# Exploring a minibinder's interface with a SpoOB helical domain

The target is a SpoOB alpha-helical domain-containing protein from Syntrophomonadaceae: MNDEQIVQMLRQARHEWGNHLQVINGYLDLERADDVRSYIRSLAQDLADEVIIFEKTSPRVAFYFYQQLLLARERGIKMSYQDLSVSSIETLEKNQEPLQSVVKAVGSVEDSHVAVAVHQSDQGGIVIYISIDGEPEPTVVSVME

The starting design is a 73-residue, three-helix minibinder: GFEDLLEFALEIVDSGDSKDDVKTAAKLLYIFHMGQLIDPVPDFIDDDDDDDSTDEVEDYADDIVDDAEEWLD

The target's site is largely helical, with hydrophobic surface around Leu10, Trp17, Ile40 and Phe63, and charges at Asp3, Arg14, Arg37 and Arg41. All structures and outcomes here come from computation, with nothing measured in an assay.

Each step modifies the template, the best design so far, and is compared with it. Substituted residues belong to the binder, and the partners they touch belong to the target.

## Step 1: What do Val13 to Phe and Val22 to Leu do?

Val13, in helix 1, rests on Arg37 and Ile40; Val22, in helix 2, meets Leu28.

Result: Predicted affinity is about level, and the template stays. Phe13 adds Arg41 and Leu22 reaches Val36, Arg37 and Ile40, but binder Asp14 loses its salt bridge to Arg41, perhaps cancelling any gain.

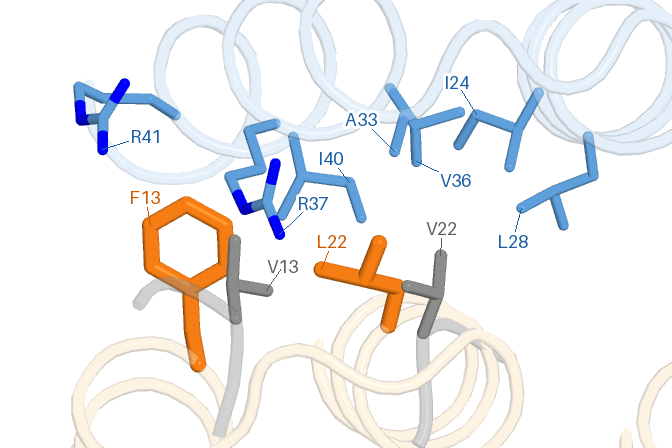
Val13 to Phe and Val22 to Leu (old gray, new orange) beside target Val36, Arg37 and Ile40 (blue). In every panel, a dashed line is a polar contact in that particular model; the text goes by what most predictions agree on, which may be fewer bonds.

## Step 2: What about Phe44 to Tyr and Tyr60 to Leu?

Phe44, in helix 2, touches Ile6, Pro59, Arg60 and Phe63. Tyr60, in helix 3, lies against Leu10, Arg11 and Arg14, hydrogen-bonding to the target backbone.

Result: Predicted affinity rises, and both substitutions join the template. Tyr44 hydrogen-bonds to Met1's backbone, while Leu60 keeps Leu10 and Arg11. Either the added hydroxyl or the more compact leucine could be responsible.

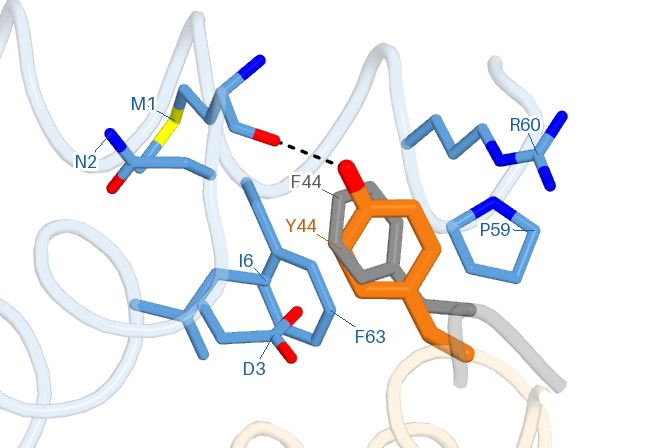
Phe44 to Tyr near target Met1, Ile6, Arg60 and Phe63.

## Step 3: How do Ser53 to Asp and Asp67 to Glu fare?

In helix 3, Ser53 touches Asp3 and Asp67 pairs with Arg14.

Result: The pair is expected to reduce affinity and is dropped. Glu67 keeps the salt bridge, but binder Asp63 loses its own to Arg14. Asp53 also approaches the target's Glu4, where like charges may repel.

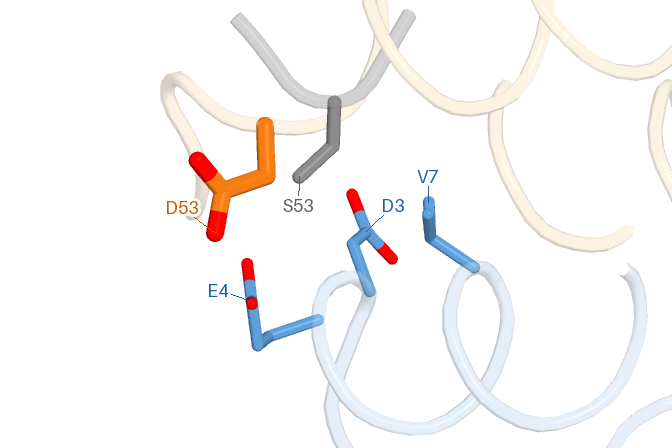
Ser53 to Asp beside target Asp3 and Glu4.

## Step 4: What follows from Tyr44 to Asn and Asp63 to Glu?

Tyr44 covers Ile6, Arg60 and Phe63; Asp63, in helix 3, bridges to Arg14.

Result: Predicted affinity falls sharply, so neither is kept. Glu63 preserves the bridge, whereas small, polar Asn44 finds no lasting partner, making the lost ring the likelier cause.

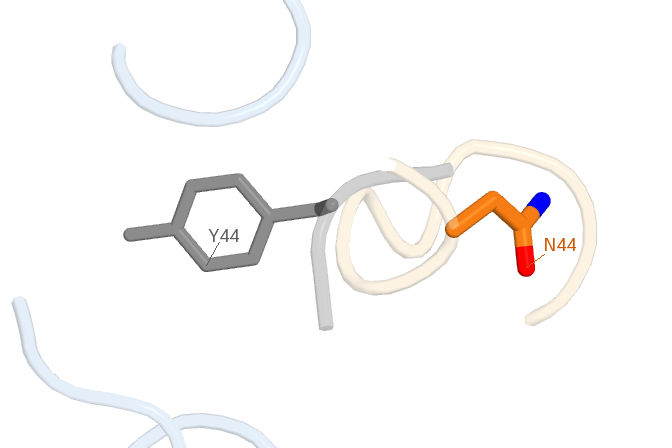
Tyr44 to Asn, with the old binder overlaid on the new pose.

## Step 5: What do Leu6 to Tyr and Val22 to Leu do?

Leu6, in helix 1, touches Leu47 and Ala48; Val22 now sits against Val36 and Ile40.

Result: This design is expected to enhance affinity and becomes the template. Tyr6 rests on Ala44 and hydrogen-bonds to its backbone; Leu22 meets Ala33 and Val36. Leu22 brings no net gain in step 1, hinting at Tyr6, though neither is tested alone.

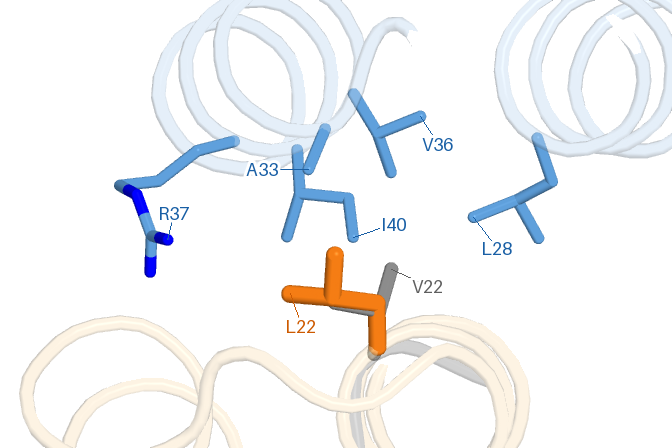
Val22 to Leu near target Ala33, Val36 and Ile40.

## Step 6: What happens with Met34 to Asp?

Met34, in helix 2, nestles against Ala13, Arg14 and Trp17.

Result: The substitution is predicted to destabilize the complex greatly and is discarded. Asp34 gains a salt bridge to Arg14, which probably cannot repay the lost hydrophobic packing. Binder His33 also loses its hydrogen bond to Glu50.

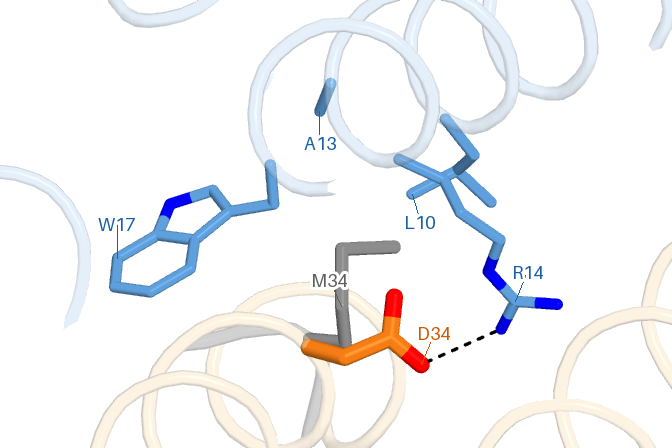
Met34 to Asp beside target Ala13, Arg14 and Trp17.

## Step 7: How does Val13 to Glu fare?

Val13 touches Arg37, Ile40 and Arg41.

Result: Predicted affinity falls, and valine stays. Glu13 forms a salt bridge with Arg41, but stripping water from a carboxylate beside the target's Ile40 may cost more than that returns.

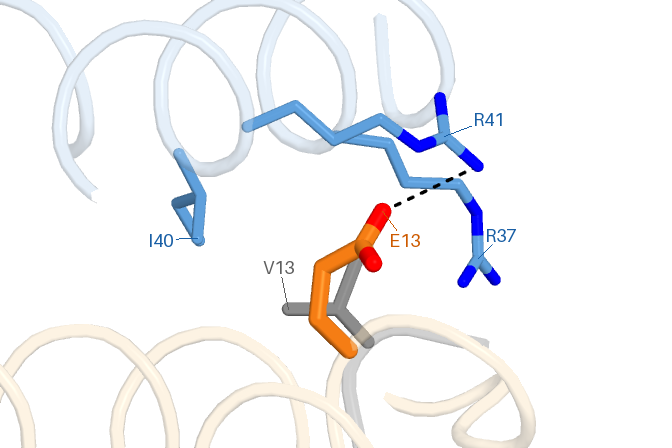
Val13 to Glu among target Arg37, Ile40 and Arg41.

## Step 8: What about Asp17 to Glu and Leu72 to Phe?

Asp17, in a loop, pairs with Arg37; Leu72, in helix 3, touches Leu21.

Result: Little changes in predicted affinity, and the template stands. Glu17 only grazes Arg37, suggesting that this bridge matters little, while Phe72 still meets Leu21.

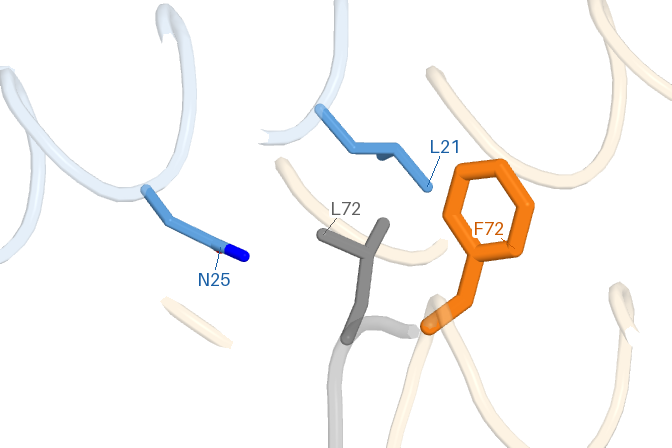
Leu72 to Phe near target Leu21 and Asn25.

## Step 9: What does Ile64 to Leu do?

Ile64, in helix 3, just brushes Arg14.

Result: Leucine is predicted to stabilize the complex and enters the template. It has no stable target contact, but binder Trp71 now reaches Arg14, so the effect may come indirectly, through how helix 3 settles.

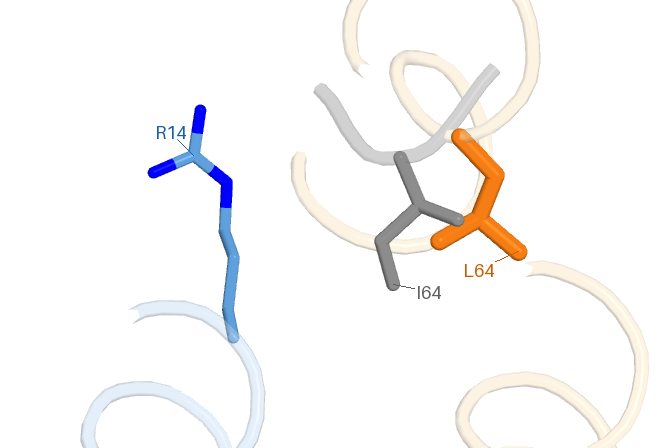
Ile64 to Leu near target Arg14.

## Step 10: How do Asp17 to Gly and Leu72 to Val fare?

Asp17 now only skims Arg37, while Leu72 lies on Leu21 and Asn25.

Result: Predicted affinity falls, and both are dropped. Gly17's backbone hydrogen-bonds to Arg37, but Val72 loses hold of the target. Valine's shorter reach or a floppier loop could explain the decline.

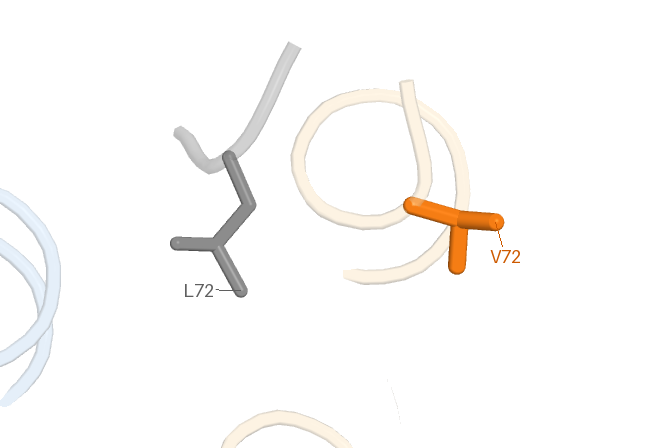
Leu72 to Val, with the old binder overlaid on the new pose.

## Step 11: What follows from Ile45 to Lys and Trp71 to Gln?

Ile45, in a loop, touches Asp3. Trp71, in helix 3, spans Arg14, Trp17, Gly18 and Leu21.

Result: The pair is expected to reduce affinity steeply and is set aside. Lys45 makes no lasting contact, and Gln71 retains only Leu21. Losing the broad indole ring plausibly matters, though both substitutions may contribute.

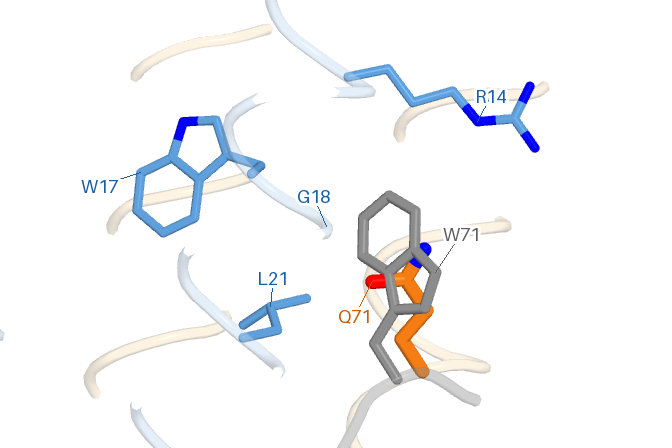
Trp71 to Gln beside target Arg14, Trp17, Gly18 and Leu21.

## Step 12: What about Asp14 to Phe and Asp51 to Gln?

Asp14, in helix 1, bridges to Arg41; loop residue Asp51 sits near the similarly charged Asp3.

Result: Predicted affinity holds roughly steady, leaving the template unchanged. Phe14 trades the bridge for packing against Arg41. Gln51 removes a like-charge pairing, but binder Asp50 moves beside Asp3, possibly restoring the repulsion.

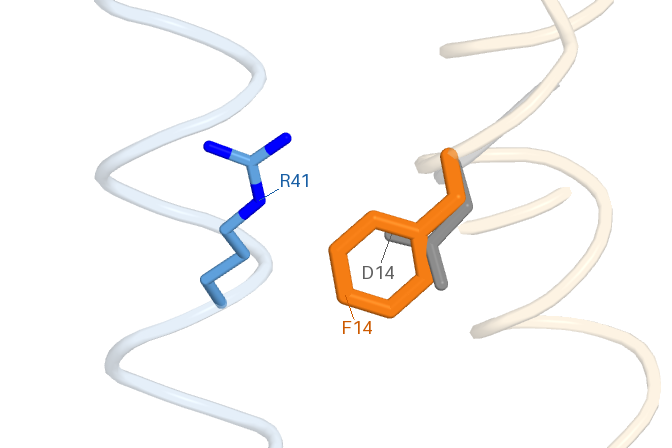
Asp14 to Phe beside target Arg41.

## Step 13: What do Leu10 to Asn and Tyr44 to His do?

The binder's Leu10, in helix 1, grazes Ala44; Tyr44 rests on Pro59 and Arg60.

Result: A large fall in predicted affinity rules this pair out. Asn10 still grazes Ala44, but the smaller, more polar His44 disengages, echoing step 4. Asparagine might also weaken helix 1.

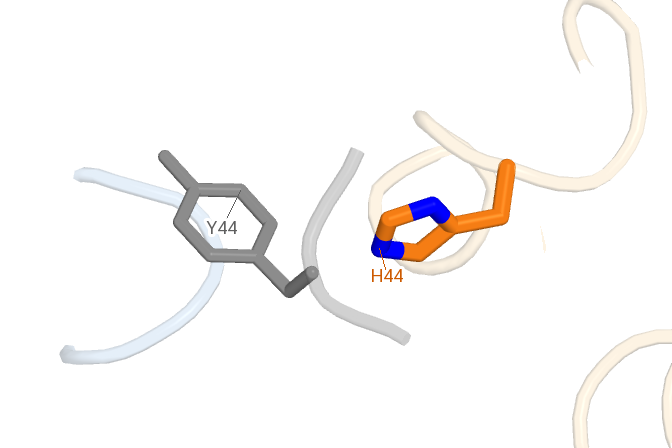
Tyr44 to His, with the old binder overlaid on the new pose.

## Step 14: How do Asp51 to Ile and Val57 to Leu fare?

Asp51 lies near Asp3; Val57, in helix 3, lightly touches Val7 and Leu10.

Result: These are predicted to destabilize the complex and are not kept. Ile51 has no steady partner, and Leu57 merely brushes Leu10. The contacts do not explain the loss.

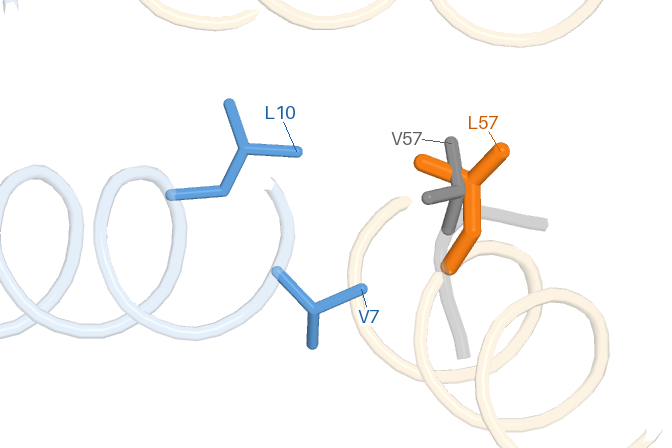
Val57 to Leu near target Val7 and Leu10.

## Step 15: What happens with Val41 to Ala and Trp71 to Ala?

Val41, in helix 2, meets Ile6 and Phe63; Trp71 covers the patch from Arg14 to Leu21.

Result: Predicted affinity falls, so the template remains. Ala41 keeps only Phe63, and Ala71 keeps Leu21 while adding a backbone hydrogen bond to Asn25. The methyl groups probably bury too little surface.

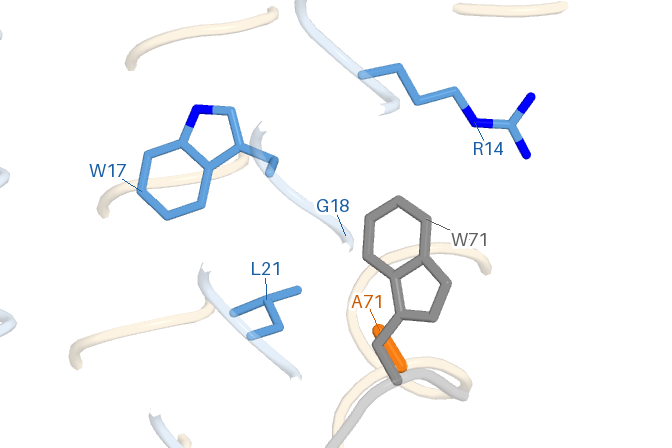
Trp71 to Ala beside target Arg14, Trp17, Gly18 and Leu21.

## Step 16: What does Ala26 to Pro do?

Ala26, in helix 2, makes glancing contact with Trp17, Leu21, Ile24 and Ile40.

Result: Expected affinity is much the same, and alanine stays. Pro26 fits more closely against Leu21, Ile24 and Ile40, a gain perhaps offset by strain in the helix.

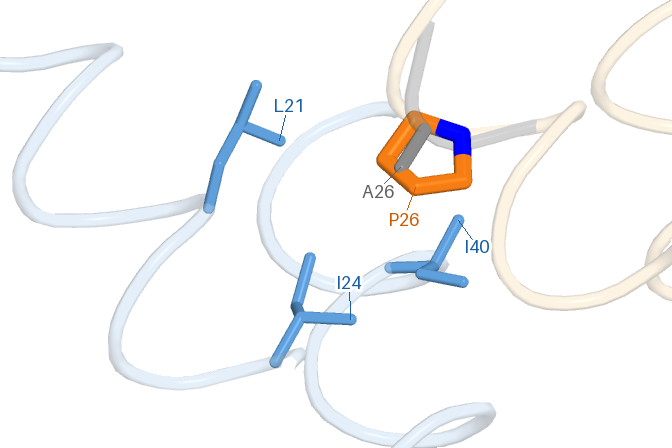
Ala26 to Pro among target Leu21, Ile24 and Ile40.

## Step 17: What about Val57 to Met and Leu72 to Phe?

Val57 skims Val7 and Leu10; Leu72 contacts Leu21 and Asn25.

Result: Together they are expected to reduce affinity, and neither is retained. Met57 presses on Leu10, while Phe72 keeps only Leu21. Since Phe72 is tolerated in step 8 and step 14 also enlarges Val57, crowding at position 57 is a plausible cause.

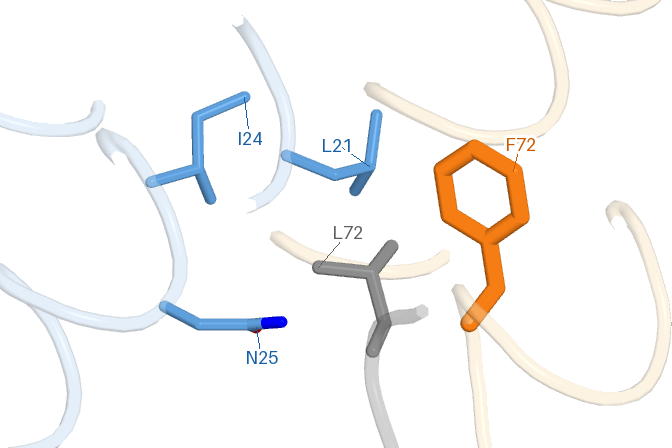
Leu72 to Phe near target Leu21, Ile24 and Asn25.

## What this target wants from a binder

The best design overall is the template from step 9: GFEDLYEFALEIVDSGDSKDDLKTAAKLLYIFHMGQLIDPVPDYIDDDDDDDSTDEVEDLADDLVDDAEEWLD

It carries Leu6 to Tyr, Val22 to Leu, Phe44 to Tyr, Tyr60 to Leu and Ile64 to Leu. Its predicted affinity is far above the starting design's, and its interface is modelled with confidence.

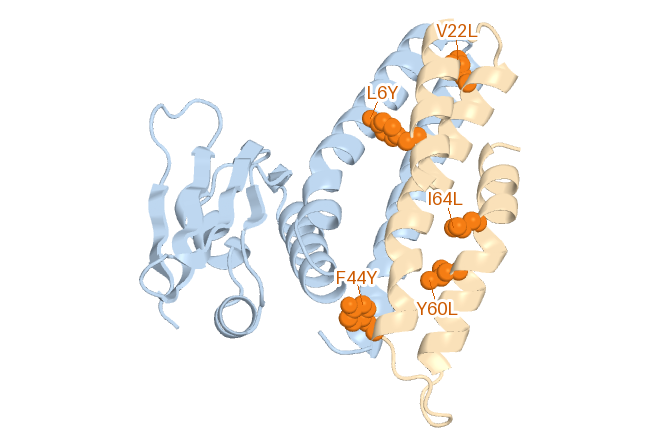
The final complex, with the target pale blue, the binder pale orange and substituted side chains as orange spheres.

The predictions favor a hydrophobic binder face built on helix 2. Met34 against the target's Ala13, Arg14 and Trp17 has the clearest support. Paired substitutions also point to Tyr or Phe at position 44 near the target's Pro59 and Arg60, and to a broad Trp71 and a leucine-sized residue 72 over the target's Leu21. The favored binder also has Tyr6, leucines at 22, 60 and 64, and a compact Val57. Its polar contacts include His33, never varied, bonding to the target's Trp17 and Glu50, and Asp67 pairing with the target's Arg14.

The predictions disfavor acids at binder positions 13 and 34, even when they form salt bridges. Less directly, they argue against smaller or more polar replacements for Tyr44 and Trp71, extra bulk at 57, and added negative charge near the target's Asp3 and Glu4.